# Substitutions in a nanobody designed against an exo-beta-D-glucosaminidase Ig-fold domain-containing protein

The target was an exo-beta-D-glucosaminidase Ig-fold domain-containing protein from Bacteroidales, possibly a single domain of it.

Target sequence: MPKAEVEFEYSISNDSEGAEFEVIVHNPTDKIAFFMEFILSDKVSGEPVLPVFWNDNYISLLPGETRILKGTAKDNRAEQMEILMQGYNLDN

Starting nanobody, numbered sequentially: QVQLVETGGGLVQAGGSLRLSCAASGRTSSINSMAWFRQAPGTEREFVALIFWTGSAIYADSVKGRFVISRDNDKNMAYLQMNSLKSEDTAIYYCGAYERPEDDTSPYRSGTLYWGQGTQVTVSS

Predicted structure:
Amino acid sequence: MPKAEVEFEYSISNDSEGAEFEVIVHNPTDKIAFFMEFILSDKVSGEPVLPVFWNDNYISLLPGETRILKGTAKDNRAEQMEILMQGYNLDN
Amino acid sequence: QVQLVETGGGLVQAGGSLRLSCAASGRTSSINSMAWFRQAPGTEREFVALIFWTGSAIYADSVKGRFVISRDNDKNMAYLQMNSLKSEDTAIYYCGAYERPEDDTSPYRSGTLYWGQGTQVTVSS
Repeated sequence: MPKAEVEFEYSISNDSEGAEFEVIVHNPTDKIAFFMEFILSDKVSGEPVLPVFWNDNYISLLPGETRILKGTAKDNRAEQMEILMQGYNLDN
Repeated sequence: QVQLVETGGGLVQAGGSLRLSCAASGRTSSINSMAWFRQAPGTEREFVALIFWTGSAIYADSVKGRFVISRDNDKNMAYLQMNSLKSEDTAIYYCGAYERPEDDTSPYRSGTLYWGQGTQVTVSS
């Protein structure tokens, strides 16, 4: 299976009501990046942060494609959160 | 811990060009990707362009082919060359900087995005 080295950046901010986050993801390769999932994770426990809402997730990217994903969580401890990317044919 | 200062905004006629600059100071070794965002009155701030640490550049559809993002890592600068300007490009333009992971073995990435105070771009018809 050909590997796609996808690039992304994310940001997480918070207020008293929860956390908001945004992912900008880009496939610079000439291969399709299949079945990507972005996971809001607790840095300390390694467990997914729940509940969470994503406006889009579980995506594939064509060569050269960019996508912006946004989400929210009720947990507002932004400093303890990270976003992980998993995918069928990613090469980390 | 990173401060960003945008310059180069101003008034320009439609079809004209401007070049924005963003100077980073402070803990500039923590900067990974740099980006430009913009906000017009009554709208939410929107993505314009981003340049990854790898040198890959990406653009919002509304500016593709007209704007070019670049960076000079030695000077801790990012630039936005804006050509073929339209009245719809009128906005406050903000420089952004994404925090770099501490090292390759770290299991964590920071989610911190630093912002400048913005520079006004006004495109007259």

All structures and binding outcomes described here were computed, and none was measured in an assay.

## Step 1: Tyr98Phe

The binder's Tyr98, in CDR3, packed against target Glu9 and Tyr10. Tyr98Phe was predicted to bind more weakly than the starting sequence, which remained the working design. Phenylalanine kept both contacts, so they did not explain why losing the hydroxyl mattered.

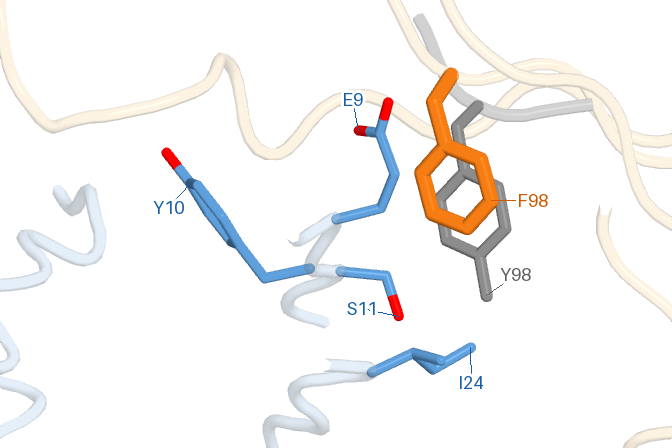
Tyr98Phe near target Glu9, Tyr10, Ser11 and Ile24, with the old side chain gray, the new one orange and target residues blue. Here and below, any dashes link polar atoms that lie close in one sampled model; a bond that most other predictions lack is treated as absent in the text.

## Step 2: Asn32Asp

In CDR1, the binder's Asn32 hydrogen-bonded to target Glu9. As a result of Asn32Asp, much of the predicted affinity was lost. No reliable binding arrangement emerged, probably because a hydrogen-bond donor had become a carboxylate that would repel the glutamate.

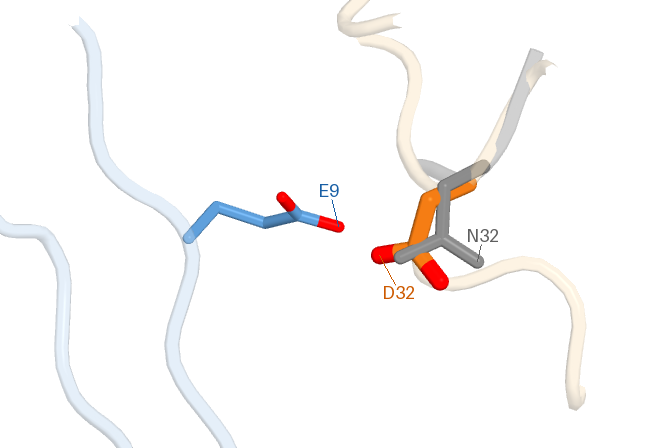
Asn32Asp, overlaid on the earlier pose, beside target Glu9.

## Step 3: Ser33Leu

The neighboring binder residue, Ser33, lay against target Glu9 and hydrogen-bonded to it through both side chain and backbone. After Ser33Leu, modelled binding moved sharply downward. The variant could not be placed with confidence. Leucine lacks the hydroxyl and may have crowded the glutamate.

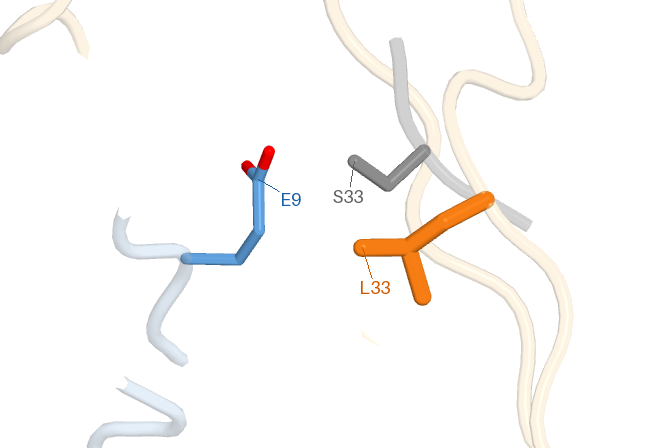
Ser33Leu beside target Glu9.

## Step 4: Ser33His

Ser33His replaced the same partner of target Glu9 with a polar ring. Predicted affinity decreased greatly, and the placement was again uncertain. Since histidine can donate hydrogen bonds, the two substitutions together suggested that this position needed a small side chain.

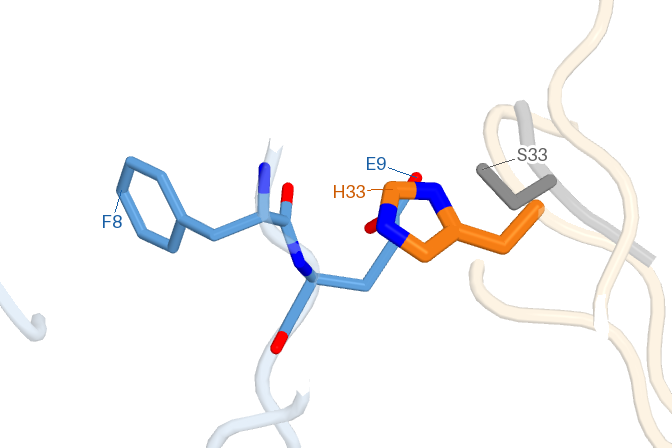
Ser33His, overlaid on the earlier pose, near target Phe8 and Glu9.

## Step 5: Phe52Lys

The binder's Phe52, in CDR2, rested on target Glu7, Phe8, Glu9 and His26. Computed affinity following Phe52Lys turned out far lower. The nanobody adopted another pose, with the lysine near the like charge of target Arg67. Attraction to the glutamates apparently could not replace the ring's broad packing.

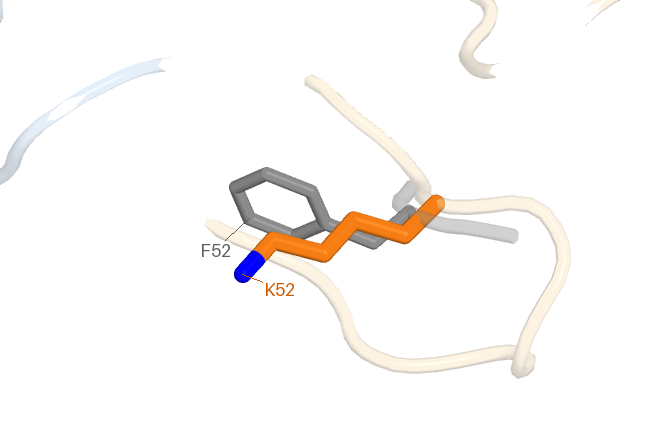
Phe52Lys, with the old binder overlaid on the new pose and no target residue close enough to draw.

## Step 6: Ser110Met

The binder's Ser110, in CDR3, only grazed target Tyr10. Ser110Met gave what was predicted to be a poorer binder than the working design. Methionine brushed target Tyr10 and Lys43, perhaps adding bulk without burying enough surface to compensate.

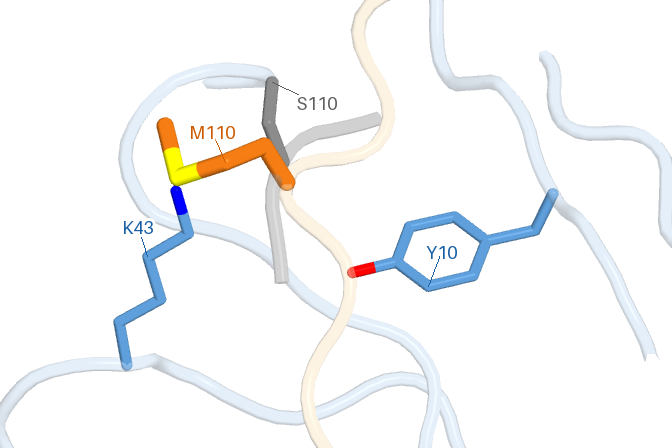
Ser110Met near target Tyr10 and Lys43.

## Step 7: Leu113Asp

Further along CDR3, the binder's Leu113 packed against target Ser11. Leu113Asp was predicted to bind about as strongly as the working design and was not adopted. Aspartate scarcely reached Ser11, and backbone hydrogen bonds from binder Ser33 to target Glu9 and binder Gly111 to target Ile12 disappeared. The contacts did not explain why these losses were tolerated.

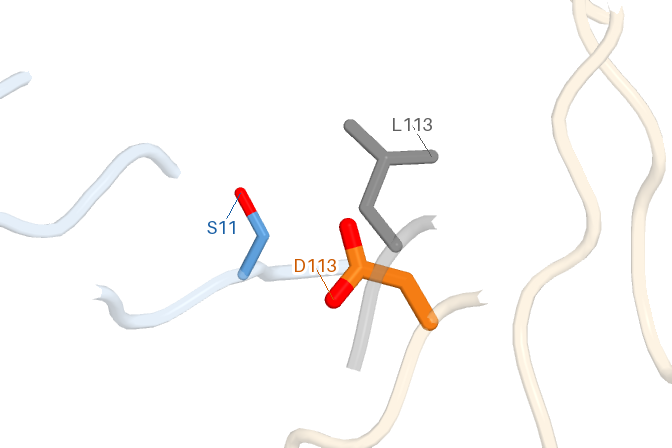
Leu113Asp beside target Ser11.

## Step 8: Phe52Tyr

Phe52Tyr added a hydroxyl to the binder ring that covered target Glu7, Phe8, Glu9 and His26. As a result, some predicted affinity was lost. The nanobody took a different pose, in which the tyrosine hydrogen-bonded to the backbone of target Ser60. The original site may have had no room for the hydroxyl.

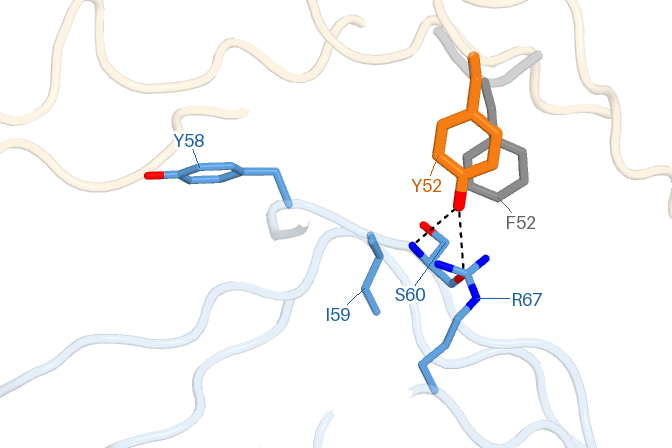
Phe52Tyr, with the old binder overlaid on the new pose, near target Tyr58, Ile59, Ser60 and Arg67.

## Step 9: Leu50Tyr

The binder's Leu50, in CDR2, sat against target Glu9 and Ile24. According to the model, binding after Leu50Tyr moved far downward. No dependable complex was obtained, plausibly because the larger, rigid ring did not fit the space that leucine had filled.

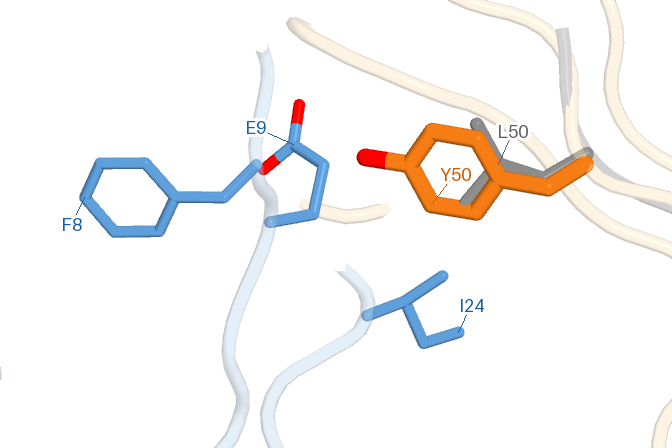
Leu50Tyr, overlaid on the earlier pose, near target Phe8, Glu9 and Ile24.

## Step 10: Ile58Phe

Also in CDR2, the binder's Ile58 packed against target His26. With Ile58Phe, predicted affinity decreased steeply. The binding geometry was left unresolved. Although phenylalanine can stack on histidine, its bulk may have held the two surfaces apart.

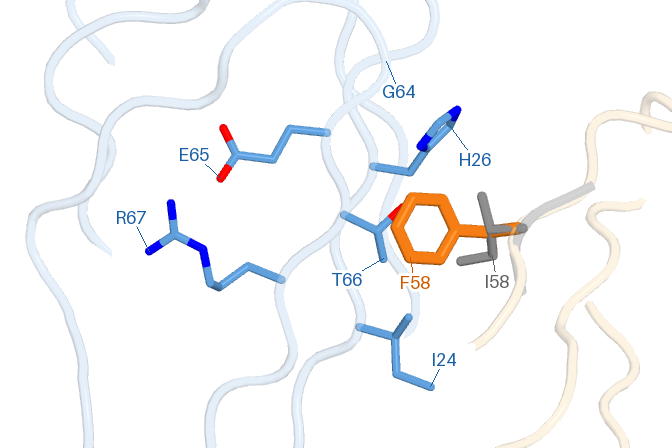
Ile58Phe, overlaid on the earlier pose, near target Ile24, His26, Gly64, Glu65, Thr66 and Arg67.

## Step 11: Ser56Gly

The binder's Ser56, in CDR2, hydrogen-bonded to target Glu7. Modelled affinity following Ser56Gly turned out much lower. Glycine made no lasting contact with the target, and binder Thr54 no longer packed against Glu7. The serine hydroxyl probably helped to anchor this loop on the glutamate.

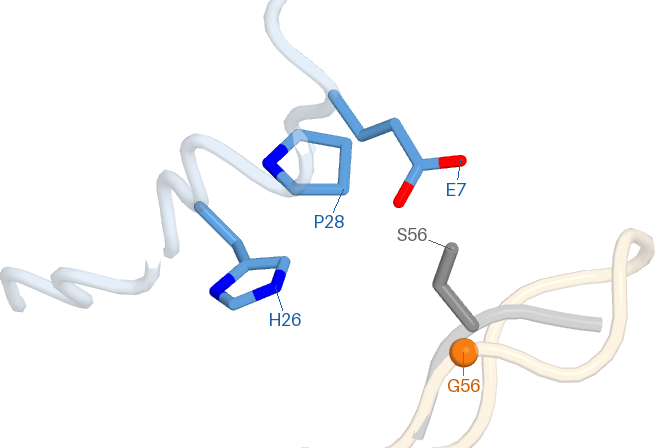
Ser56Gly near target Glu7, His26 and Pro28.

## Step 12: Phe52Leu

Phe52Leu put an aliphatic side chain where the binder's ring had met target Glu7, Phe8, Glu9 and His26. The predicted result was a far poorer binder than the working design. Its position on the target was uncertain, suggesting that hydrophobicity alone could not replace a flat aromatic face.

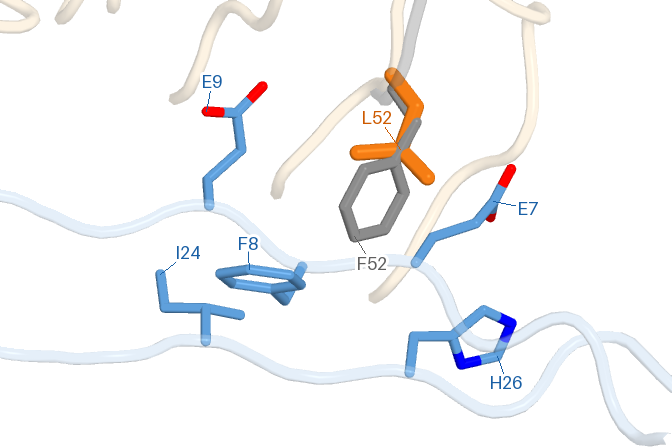
Phe52Leu, overlaid on the earlier pose, near target Glu7, Phe8, Glu9, Ile24 and His26.

## Step 13: Phe52Arg

Phe52Arg introduced a positive charge at the same binder position, which packed against target Glu7, Phe8, Glu9 and His26. This variant was predicted to bind far more weakly. No convincing pose was found. As with lysine, phenylalanine's shape seemed to matter more than complementary charge.

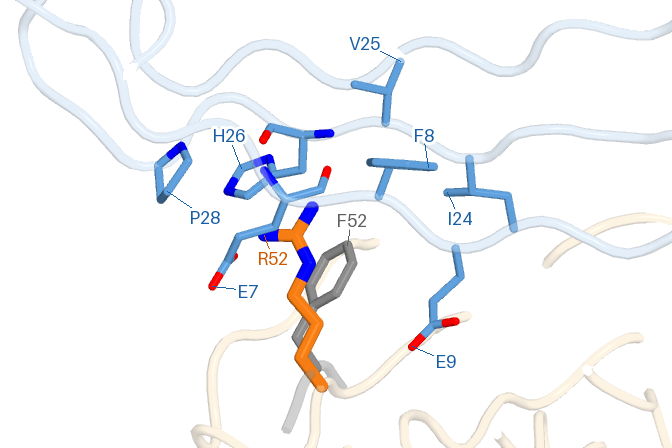
Phe52Arg, overlaid on the earlier pose, near target Glu7, Phe8, Glu9, Ile24, Val25, His26 and Pro28.

## Step 14: Ile58His

Ile58His exchanged the binder's branched contact with target His26 for an imidazole. As a result, predicted affinity toward the target was largely lost. The complex could not be modelled reliably. Polar and nonpolar rings had fared alike here, pointing to limited space.

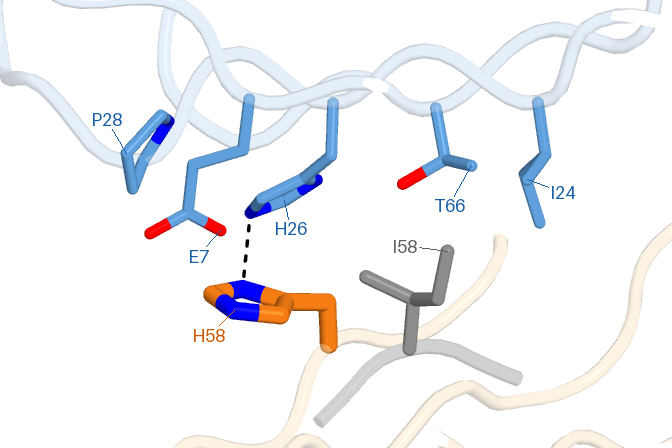
Ile58His near target Glu7, Ile24, His26, Pro28 and Thr66.

## Step 15: Ser56Glu

Ser56Glu replaced the binder hydroxyl that bonded to target Glu7 with a carboxylate. Modelled binding moved steeply downward, and no settled pose emerged. Like glycine, glutamate could not donate the side-chain hydrogen bond, and it probably also repelled Glu7.

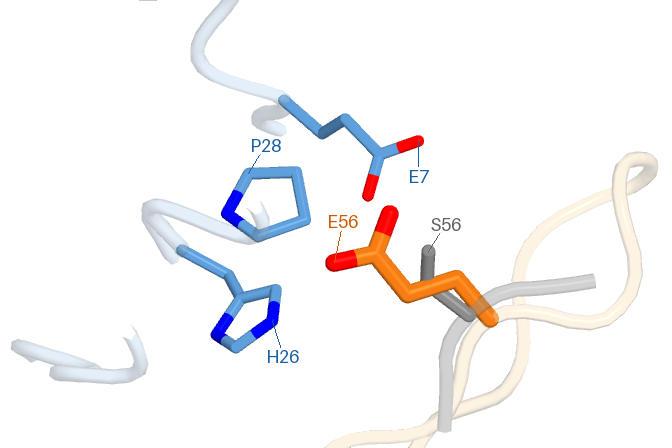
Ser56Glu, overlaid on the earlier pose, near target Glu7, His26 and Pro28.

## Step 16: Tyr98Thr

Tyr98Thr removed the binder ring that lay against target Glu9 and Tyr10. Predicted affinity decreased greatly, and the placement became unreliable. Because phenylalanine had cost less, the ring probably supplied most of the contribution, while threonine was too short to put its hydroxyl where tyrosine's had been.

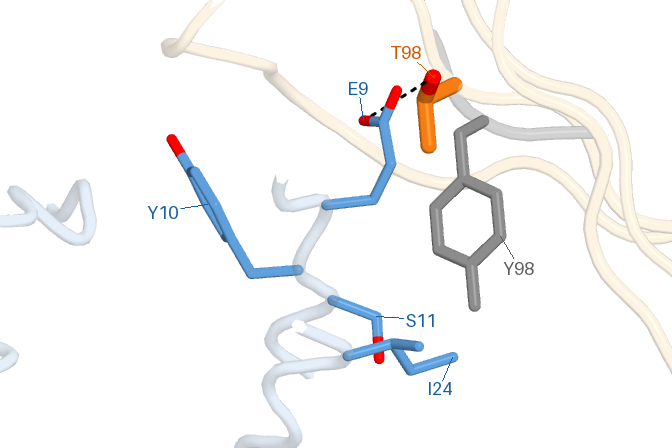
Tyr98Thr near target Glu9, Tyr10, Ser11 and Ile24.

## Step 17: Tyr108Arg

The binder's Tyr108, in CDR3, had no persistent contact with the target. Computed affinity following Tyr108Arg turned out higher, and the variant became the working design. Arginine formed a salt bridge with target Glu82. Its long, positive side chain probably helped by reaching an additional acidic residue without sacrificing an existing contact.

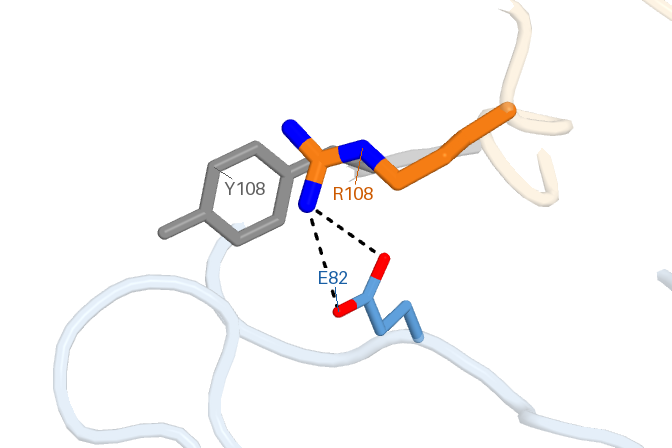
Tyr108Arg, with the old binder overlaid on the new pose, beside target Glu82.

## Step 18: Ile58Ala

In the working design, now carrying Arg108, the binder's Ile58 packed against target His26 and Thr66. Ile58Ala gave what was predicted to be a better binder, and it was kept.

Alanine retained both contacts, and new ones appeared elsewhere. The backbone of binder Ala57 hydrogen-bonded to target His26. In the binder's framework, Phe37 packed against target Ile24, and Lys64 hydrogen-bonded to the backbone of target Gly64. The backbone bond from binder Ser33 to target Glu9 was lost. The smaller side chain probably let the surfaces approach more closely, consistent with the losses predicted for both rings at this position.

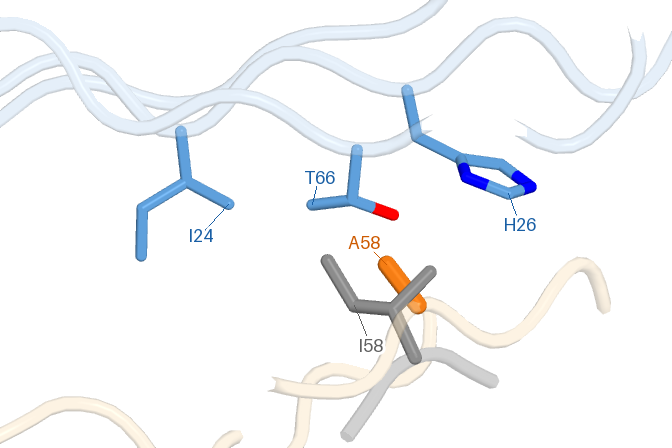
Ile58Ala near target Ile24, His26 and Thr66.

## The final design and what the target favored

The best design overall carried Ile58Ala + Tyr108Arg. It was predicted to bind far better than the starting nanobody, with a confidently modelled interface.

Final sequence: QVQLVETGGGLVQAGGSLRLSCAASGRTSSINSMAWFRQAPGTEREFVALIFWTGSAAYADSVKGRFVISRDNDKNMAYLQMNSLKSEDTAIYYCGAYERPEDDTSPRRSGTLYWGQGTQVTVSS

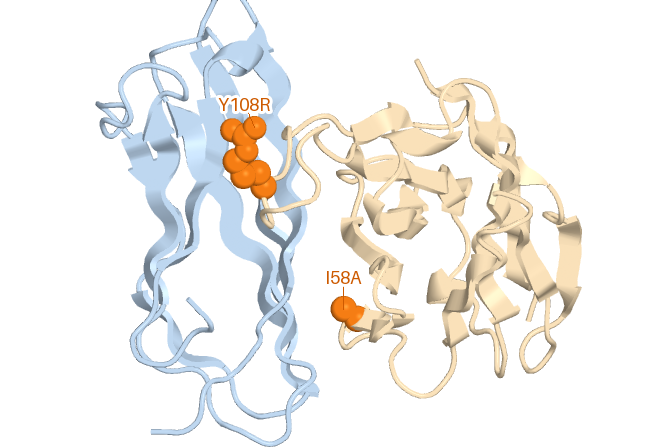
The final complex, with the target pale blue, the binder pale orange and the side chains that differ from the start as orange spheres.

The predictions favored a binder that met the target strand from Glu7 to Ile12 with compact hydrogen-bond donors and well-fitted rings. Binder Asn32 and Ser33 engaged target Glu9, while binder Thr54 and Ser56 engaged target Glu7. Phenylalanine was preferred to every alternative tried at binder position 52, as was tyrosine at 98. Binder Arg109 and Gly111 also bonded to this strand, although neither was varied.

Around target Ile24, His26 and Thr66, the predictions favored modest nonpolar side chains, namely leucine at binder position 50 and alanine at 58, beside framework Phe37 and Phe47. Arginine was favored at binder position 108, though its salt bridge to target Glu82 was not among the final model's established contacts. Binder position 113 tolerated aspartate.

The predictions argued against acidic side chains facing target Glu7 or Glu9, added bulk at binder positions 33, 50, 58 and 110, and removal of the hydroxyl at 56. Positive charge was favored where it added a contact, but not at the expense of the binder's Phe52 ring.